Mutating a nanobody against an Adhaeribacter AbrB/MazE/SpoVT family protein

The target is an AbrB/MazE/SpoVT family DNA-binding domain-containing protein from Adhaeribacter, possibly just one domain of it.

Target sequence: MKLRIQGNSLRVRVSETEVAKFREIGHLEESVVFGPTQKETLNYLLIKSYENTEVTASFSENNITISVPAAIAKDWANSEHNGFEVKLPNGTDKGLKILVEKDLDCIH

Starting nanobody, numbered sequentially along the chain: EVQLVESGGGVVQPGGSLRLSCVASRITARLRLVAWYRQTPGNQRDWLATIFTEDGINYADSVKGRFTVSRDNAKNTVYLQMNSLRPEDTALYYCRDILRNYWGQGTLVTVSS

Folding the sequences together gives this model.
Amino acid sequence: MKLRIQGNSLRVRVSETEVAKFREIGHLEESVVFGPTQKETLNYLLIKSYENTEVTASFSENNITISVPAAIAKDWANSEHNGFEVKLPNGTDKGLKILVEKDLDCIH
Amino acid sequence: EVQLVESGGGVVQPGGSLRLSCVASRITARLRLVAWYRQTPGNQRDWLATIFTEDGINYADSVKGRFTVSRDNAKNTVYLQMNSLRPEDTALYYCRDILRNYWGQGTLVTVSS
Repeated sequence: MKLRIQGNSLRVRVSETEVAKFREIGHLEESVVFGPTQKETLNYLLIKSYENTEVTASFSENNITISVPAAIAKDWANSEHNGFEVKLPNGTDKGLKILVEKDLDCIH
Repeated sequence: EVQLVESGGGVVQPGGSLRLSCVASRITARLRLVAWYRQTPGNQRDWLATIFTEDGINYADSVKGRFTVSRDNAKNTVYLQMNSLRPEDTALYYCRDILRNYWGQGTLVTVSS
């Protein structure tokens, strides 16, 4: 799973193998380890939500967490749709742009 | 410092049941998004089930209907109830805190004779 940060935006790219894992398991997670302590690790996660009706993102306790409603996750994971995009209110003029998409490295 | 502790493993006959527990070593480490895995020697860890923060649960097809995950927030504990155990369920069982990327040391389940 790839995370691109560009200004006030997040782009997540998910391989076809990872889409299959997400469909079954309901979460994908990656870590960037800068040192031996948990405070020196950055985690980024894509998770299903069974209560939310909208895509959300948060940053807390060294975690970048993107939460995807189960209905949106099902539509995306089980279809030909390449991805989905949202803008979330975050106190800035343009909000937080989030794009989640399938990685097309191996077009099939 | 913070560790997950699995317990409840043991030796059981085929068709038997066991209940595994997963608890954080510190009470301040609230268990929110927890997954269960198992591992046999020489193999990768296999995902079994995940309990989500909102108590949604996903199961692997191999254990669906036989294994049940539950949570007791008052005890900061997640459980794996294993029923109708088979010899192929023999493995080292792990819980994982997904949000913090913590693993337990594992608890051994042996299903034999």

All structures and outcomes here come from comparing computed models, and none is measured.

Mutant 1. The binder's Thr28 (CDR1) has no steady contact, Gly56 (CDR2) grazes the target's Tyr50, and Arg100 (CDR3) forms a salt bridge with the target's Glu61. Would ordering serine in place of Thr28, asparagine in place of Gly56 and serine in place of Arg100 give a better binder? Prediction: Yes, a better binder, and it becomes the running best. Ser28 stays free, Asn56 rests against Tyr50, and Ser100 only brushes the target's Glu61 and Asn63. The binder's Glu54 leaves the target's Ser49 and Glu51, losing a hydrogen bond but escaping a like charge. That relief and the new packing may help, though no mutation is isolated.

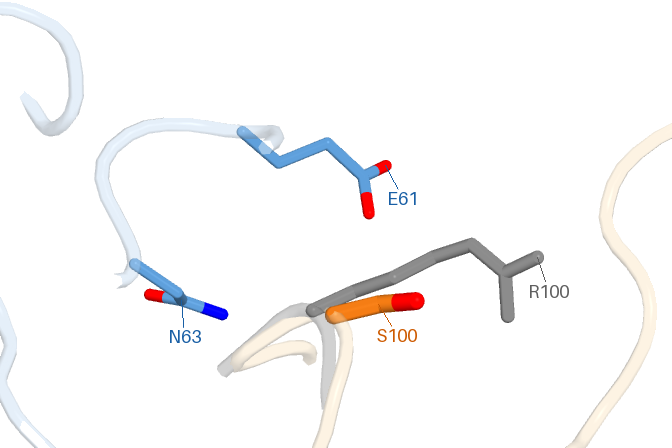
Serine in place of Arg100 near the target's Glu61 and Asn63, with the old binder laid onto the new pose (old side chain gray, new orange, target residues blue). The close-ups each come from a single predicted structure, whose polar contacts are dashed; only those that persist from model to model count as bonds in the text.

Mutant 2. The binder's Arg32 (CDR1) now pairs with the target's Glu61. What is lysine in place of Arg32 likely to do to binding? Prediction: Likely nothing, and the running best stands. Lys32 finds no steady partner, while the binder's Arg96 gains packing on the target's Glu29. The salt bridge seems dispensable, as exposed ones often are.

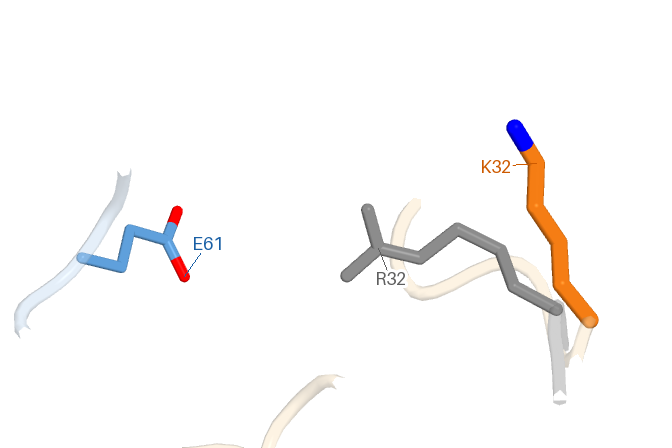
Lysine in place of Arg32, with the target's Glu61.

Mutant 3. The binder's Leu33 (CDR1) lies against the target's Ile47, and Phe52 (CDR2) against its Gly26, Lys48 and Tyr50. Do glycine in place of Leu33, lysine in place of Phe52 and leucine in place of Ser100 reduce predicted affinity? Prediction: Yes, sharply, and no reliable complex emerges. Glycine removes a hydrophobic contact and lysine brings positive charge toward Lys48, so either could be responsible.

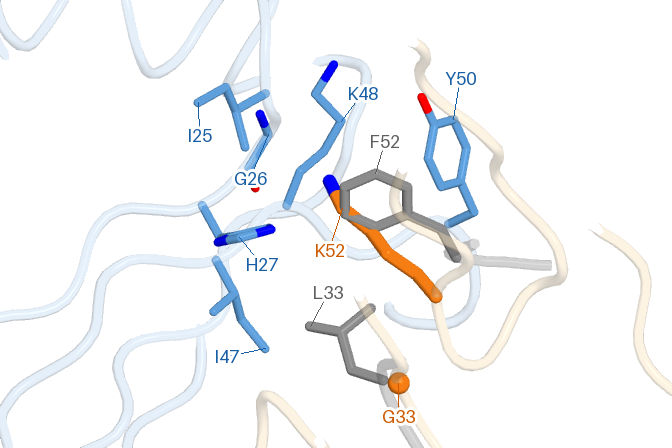
Lysine in place of Phe52 and glycine in place of Leu33, laid onto the earlier pose by the target's Ile47, Lys48 and Tyr50.

Mutant 4. The binder's Ala35 (CDR1) just reaches the target's His27. Suppose methionine in place of Arg32, proline in place of Ala35 and leucine in place of Phe52 were introduced: what would happen to binding? Prediction: It would probably weaken greatly. The binder's placement becomes uncertain. Proline may disrupt the backbone's hydrogen bonding, and leucine lacks the flat ring that lay against the target.

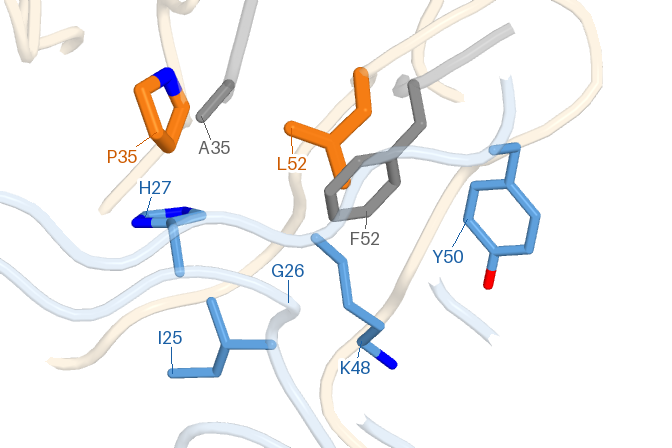
Leucine in place of Phe52 and proline in place of Ala35, with the target's Gly26, His27, Lys48 and Tyr50.

Mutant 5. The binder's Tyr102 (CDR3) has no steady contact. Would histidine in place of Phe52, asparagine in place of Ser100 and arginine in place of Tyr102 be affinity-maturing? Prediction: No, they erode affinity. His52 still meets the target's Gly26 and Tyr50 and hydrogen-bonds to its Ile25 backbone, but no longer packs on Lys48. The binder's Asn58 loses its own bond to Ile25, and Asn100 and Arg102 only skim the target. A smaller, more polar ring may cover this patch less well.

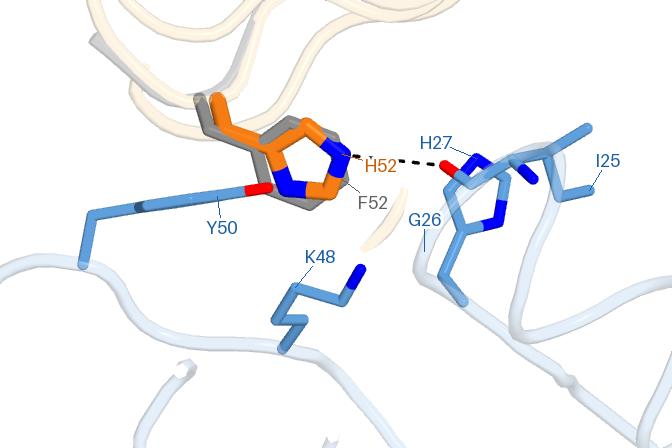
Histidine in place of Phe52, with the target's Ile25, Gly26, Lys48 and Tyr50.

Mutant 6. The binder's Phe52 sits against the target's Gly26, Lys48 and Tyr50. How does tyrosine in place of Phe52 compare with the running best? Prediction: It probably underperforms by a wide margin, with no dependable pose. Only a hydroxyl is added, so the tip of the ring may have no room or partner for it, though no contacts confirm this.

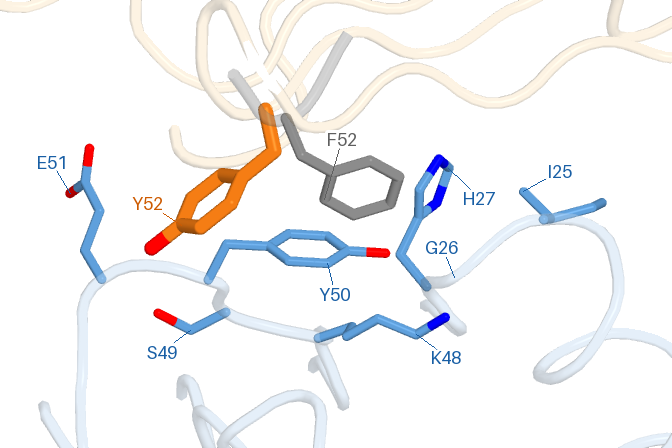
Tyrosine in place of Phe52, laid onto the earlier pose by the target's Gly26 and Lys48 to Glu51.

Mutant 7. The binder's Asn56 rests on the target's Tyr50, while in CDR3 Ile98 covers the target's His27 and Asn101 grazes its Gln38 and Asn43. Would ordering isoleucine in place of Asn56, glutamate in place of Ile98 and serine in place of Asn101 give a better binder? Prediction: No, a much worse one. The binder docks differently, with Ile56 on the target's Ile47 and Ser101 free. Glu98 still meets His27 but crowds the target's Glu29, a plausible source of repulsion.

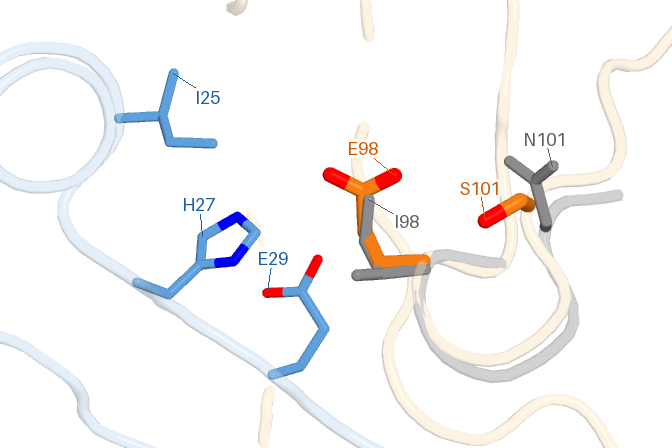
Glutamate in place of Ile98 and serine in place of Asn101, with the target's His27 and Glu29 and the old binder laid onto the new pose.

Mutant 8. The binder's Thr50 (CDR2) both touches and hydrogen-bonds to the target's His27. What are leucine in place of Thr50, tyrosine in place of Asn56 and proline in place of Ile98 likely to do to binding? Prediction: Likely diminish it severely. No convincing pose results. Leucine cannot make the hydrogen bond and proline constrains CDR3, so the hold on His27 may fail from both sides.

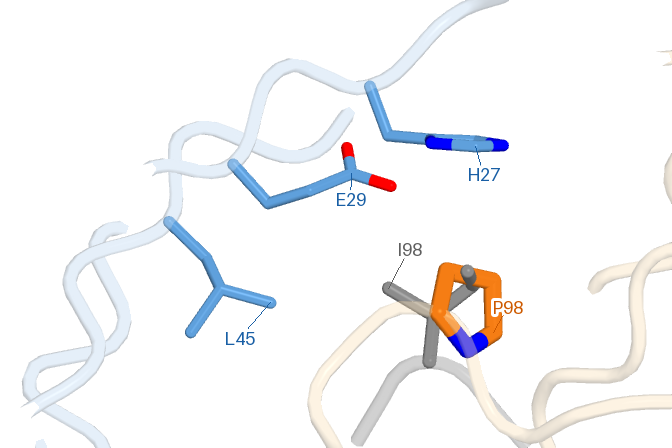
Proline in place of Ile98, laid onto the earlier pose by the target's His27, Glu29 and Leu45.

Mutant 9. The binder's Ile98 lies against the target's His27. Does glutamine in place of Ile98 reduce predicted affinity? Prediction: Yes, greatly, leaving no reliable complex. Glutamine is uncharged, so repulsion alone cannot account for this position's sensitivity. It probably needs a branched hydrophobic side chain.

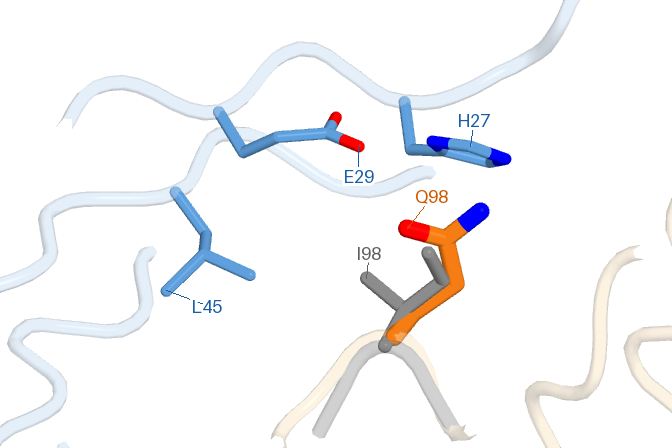
Glutamine in place of Ile98, laid onto the earlier pose by the target's His27, Glu29 and Leu45.

Mutant 10. The binder's Thr50 offers its hydroxyl to the target's His27. Suppose tryptophan in place of Thr50 were introduced: what would happen to binding? Prediction: It would probably weaken drastically. The binder finds no settled position. The hydroxyl is gone, and the bulky indole is unlikely to fit where threonine did.

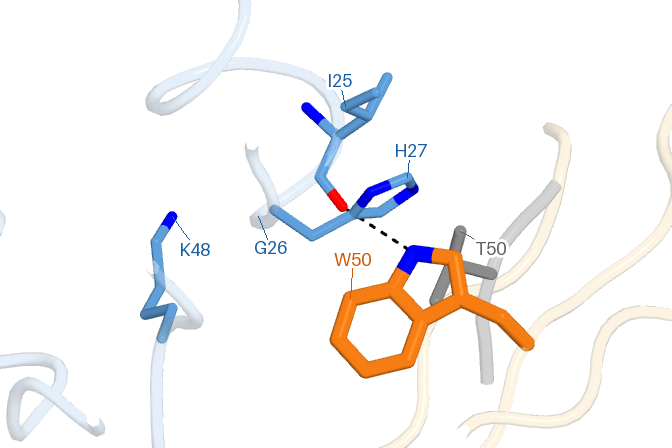
Tryptophan in place of Thr50, with the target's Ile25, Gly26, His27 and Lys48.

Mutant 11. The binder's Leu33 contacts the target's Ile47. Would valine in place of Leu33 be affinity-maturing? Prediction: Yes, it matures affinity, and this mutant becomes the running best. Val33 keeps the contact, the binder's Phe52 trades the target's Lys48 for Ile47, and Ile98 reaches the target's Leu45. The binder's Arg96 also packs on the target's Glu29. A shorter hydrophobic side chain seems to let its neighbours settle closer.

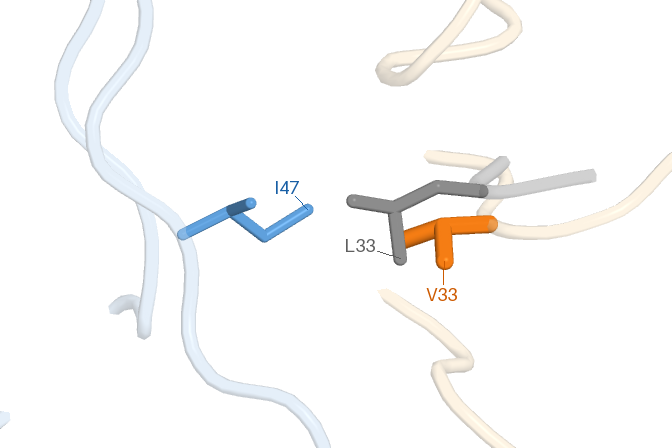
Valine in place of Leu33, with the target's Ile47.

Mutant 12. The binder's Thr50 bonds to the target's His27, Ile98 now spans His27, Leu45 and Ile47, and Tyr102 hydrogen-bonds to the target's Glu61. How do asparagine in place of Thr50, serine in place of Ile98 and arginine in place of Tyr102 compare with the running best? Prediction: They probably fall far short, and the pose is unresolved. Serine is too small and polar to stand in for isoleucine, and asparagine may not reproduce threonine's geometry.

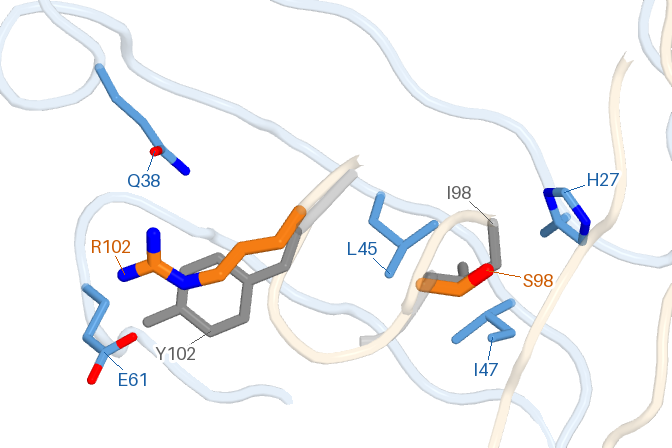
Serine in place of Ile98 and arginine in place of Tyr102, laid onto the earlier pose by the target's His27, Leu45, Ile47 and Glu61.

Mutant 13. The binder's Val33 touches the target's Ile47, Asn56 touches its Tyr50, and Asn101 hydrogen-bonds to its Asn43. Would ordering threonine in place of Val33, glycine in place of Asn56 and phenylalanine in place of Asn101 give a better binder? Prediction: No, a worse binder. Thr33 stays on Ile47, Gly56 loses contact, and the binder's Glu54 returns to the target's Ser49 and Tyr50. Phe101 spreads over the target's Glu29, Asn43, Leu45 and Asn63, but this apparently cannot offset what the mutations give up.

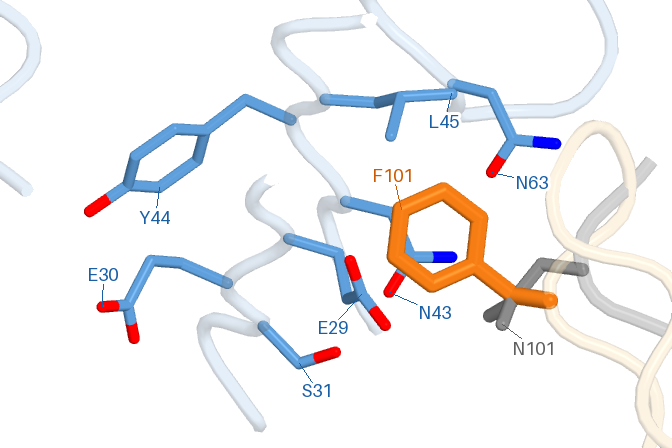
Phenylalanine in place of Asn101, with the target's Glu29, Asn43, Leu45 and Asn63.

Mutant 14. The binder's Thr50 still packs and hydrogen-bonds against the target's His27. What is valine in place of Thr50 likely to do to binding? Prediction: Likely diminish it greatly. Val50 touches His27 without the hydrogen bond, and CDR3 loses contacts with the target's Glu29, Leu45 and Asn43. Valine nearly matches threonine in shape, which points to the hydroxyl as essential.

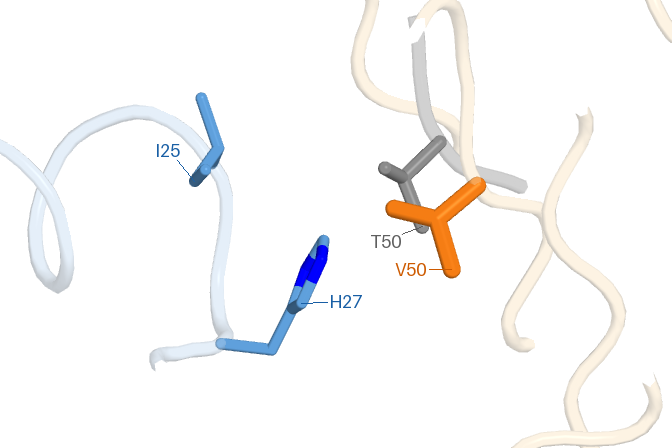
Valine in place of Thr50, with the target's Ile25 and His27.

Mutant 15. The binder's Asn56 leans on the target's Tyr50. Does serine in place of Asn56 reduce predicted affinity? Prediction: Yes, it reduces it. Ser56 keeps that contact, but the binder's Glu54 moves onto Tyr50, close to the target's like-charged Glu51. The binder's Asn58 also loses a bond to the target's Glu24 backbone. Asparagine may hold CDR2 in a more favorable arrangement.

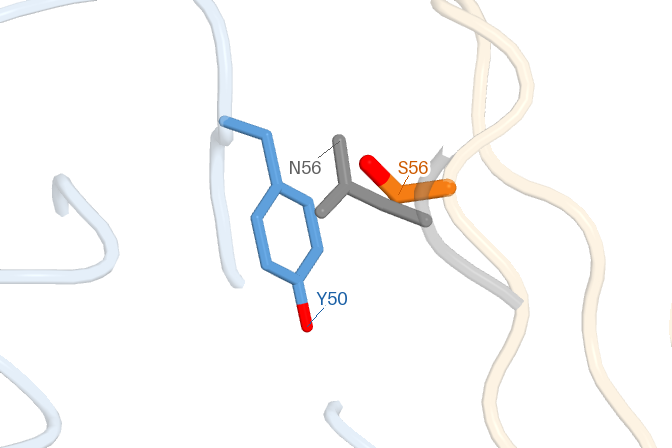
Serine in place of Asn56, with the target's Tyr50.

Mutant 16. The binder's Arg32 now lacks a steady partner, Phe52 covers the target's Gly26, His27, Ile47 and Tyr50, and Ser100's backbone bonds to the target's Asn63. Suppose lysine in place of Arg32, tryptophan in place of Phe52 and arginine in place of Ser100 were introduced: what would happen to binding? Prediction: It would likely improve, and all three pass into the running best. Trp52 lies against Gly26, His27, Tyr50 and the target's Lys48, and hydrogen-bonds to the Lys48 backbone. Lys32 stays free and Arg100 makes only glancing contact. Tryptophan is the likeliest contributor, though it is not isolated: its ring NH may reach a partner that tyrosine's hydroxyl cannot.

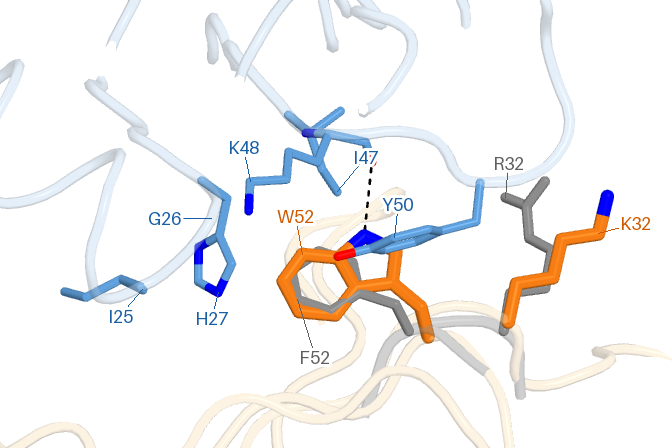
Tryptophan in place of Phe52 and lysine in place of Arg32, with the target's Gly26, His27, Lys48 and Tyr50.

Mutant 17. The binder's Arg96 (CDR3) forms a salt bridge with the target's Glu29, Asn56 rests on its Tyr50, and Arg100 skims its Gln38, Glu61 and Asn63. Would valine in place of Asn56, tyrosine in place of Arg96 and histidine in place of Arg100 be affinity-maturing? Prediction: No, they erode affinity badly. Val56 stays on Tyr50 and His100's backbone bonds to Asn63. Tyr96 lands on the target's His27, from which the binder's Thr50 detaches. Losing both the salt bridge and the threonine bond probably explains much of the drop.

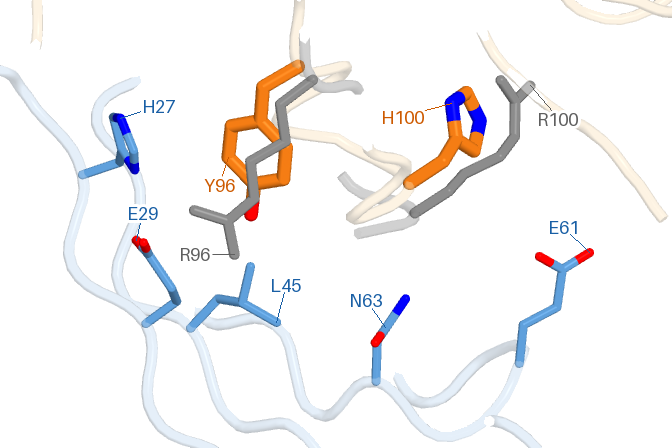
Tyrosine in place of Arg96 and histidine in place of Arg100, with the target's His27, Glu29 and Asn63.

Mutant 18. The binder's Val33 sits on the target's Ile47, and Arg96 pairs with its Glu29. How do alanine in place of Val33, leucine in place of Arg96 and phenylalanine in place of Arg100 compare with the running best? Prediction: They probably do far worse. The pose shifts, Ala33 loses contact, and Phe100's backbone bonds to the target's Asn63. Leu96 moves onto the target's His27, which the binder's Thr50 and Trp52 both leave. Lys32 gains a salt bridge to the target's Glu51, apparently a poor substitute for the one at Glu29.

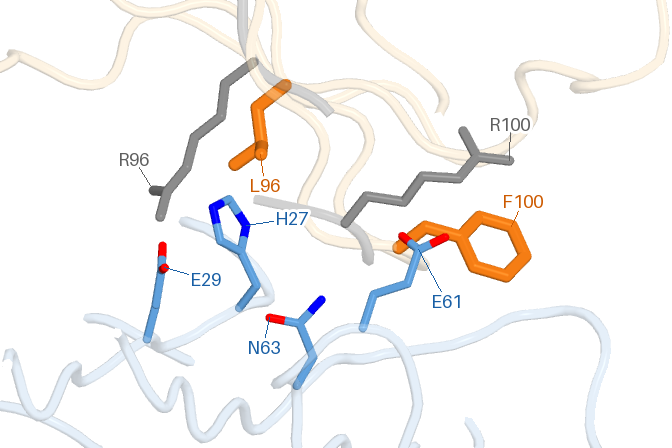
Leucine in place of Arg96 and phenylalanine in place of Arg100, with the target's His27, Glu29 and Asn63.

Mutant 19. The binder's Asn58 (CDR2) bonds to the backbone of the target's Glu24 and Ile25, Leu99 (CDR3) touches its Ile47, and Tyr102 bonds to its Glu61. Would ordering arginine in place of Asn58, phenylalanine in place of Leu99 and aspartate in place of Tyr102 give a better binder? Prediction: No, a much worse one. Phe99 moves to the target's Thr65, Arg58 approaches the target's Lys48, and Asp102 approaches Glu61. Trading hydrogen bonds for like-charge encounters is the probable cost.

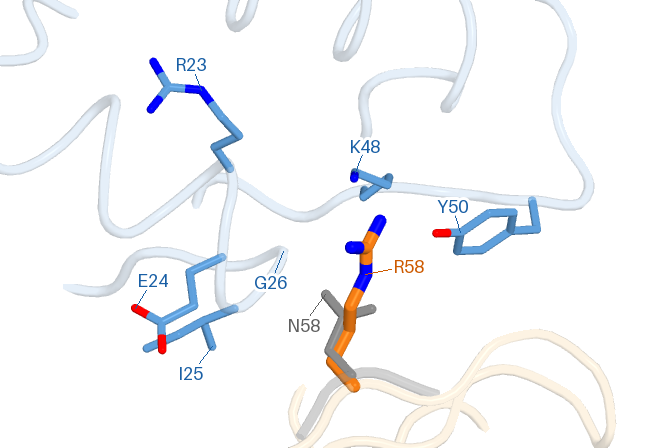
Arginine in place of Asn58, with the target's Glu24, Ile25 and Lys48.

The overall best is mutant 16, which has a confidently modelled interface and is predicted to bind far better than the start. It carries Ser28, Lys32, Val33, Trp52 and Asn56, with position 100 back at arginine.

Final sequence: EVQLVESGGGVVQPGGSLRLSCVASRISARLKVVAWYRQTPGNQRDWLATIWTEDNINYADSVKGRFTVSRDNAKNTVYLQMNSLRPEDTALYYCRDILRNYWGQGTLVTVSS

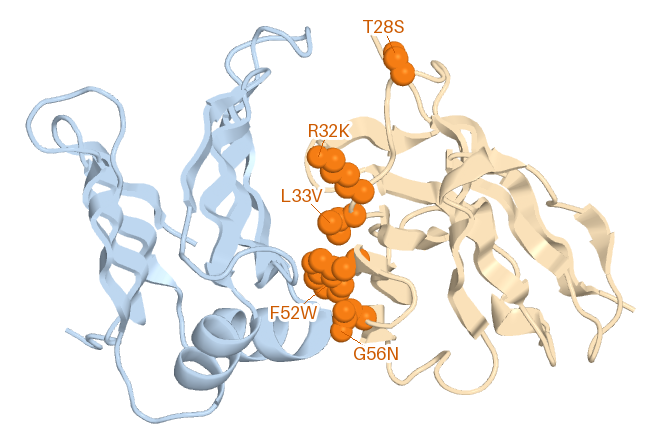
The final complex, with the target pale blue, the binder pale orange and side chains that differ from the start as orange spheres.

The predictions favor a binder centred on the target's His27 and the neighbouring Leu45 and Ile47. This strand surface wants threonine's hydroxyl at binder position 50, isoleucine at 98 and a compact valine at 33, with the binder's Leu99 alongside. They also favor tryptophan at binder position 52, reaching the target's Lys48 backbone, and arginine at 96, facing its Glu29.

Around that core, the best model has the binder's Asn56 on the target's Tyr50, Asn58 and framework Trp47 on its Glu24 and Ile25, Asn101 on its Asn43, and Tyr102 on its Glu61. Binder positions 28, 32 and 100 appear to matter less.

The predictions disfavor replacing the binder's Thr50, polar residues at 98, tyrosine at 52, uncharged residues at 96, and like charges near the target's Glu29, Lys48, Glu51 or Glu61.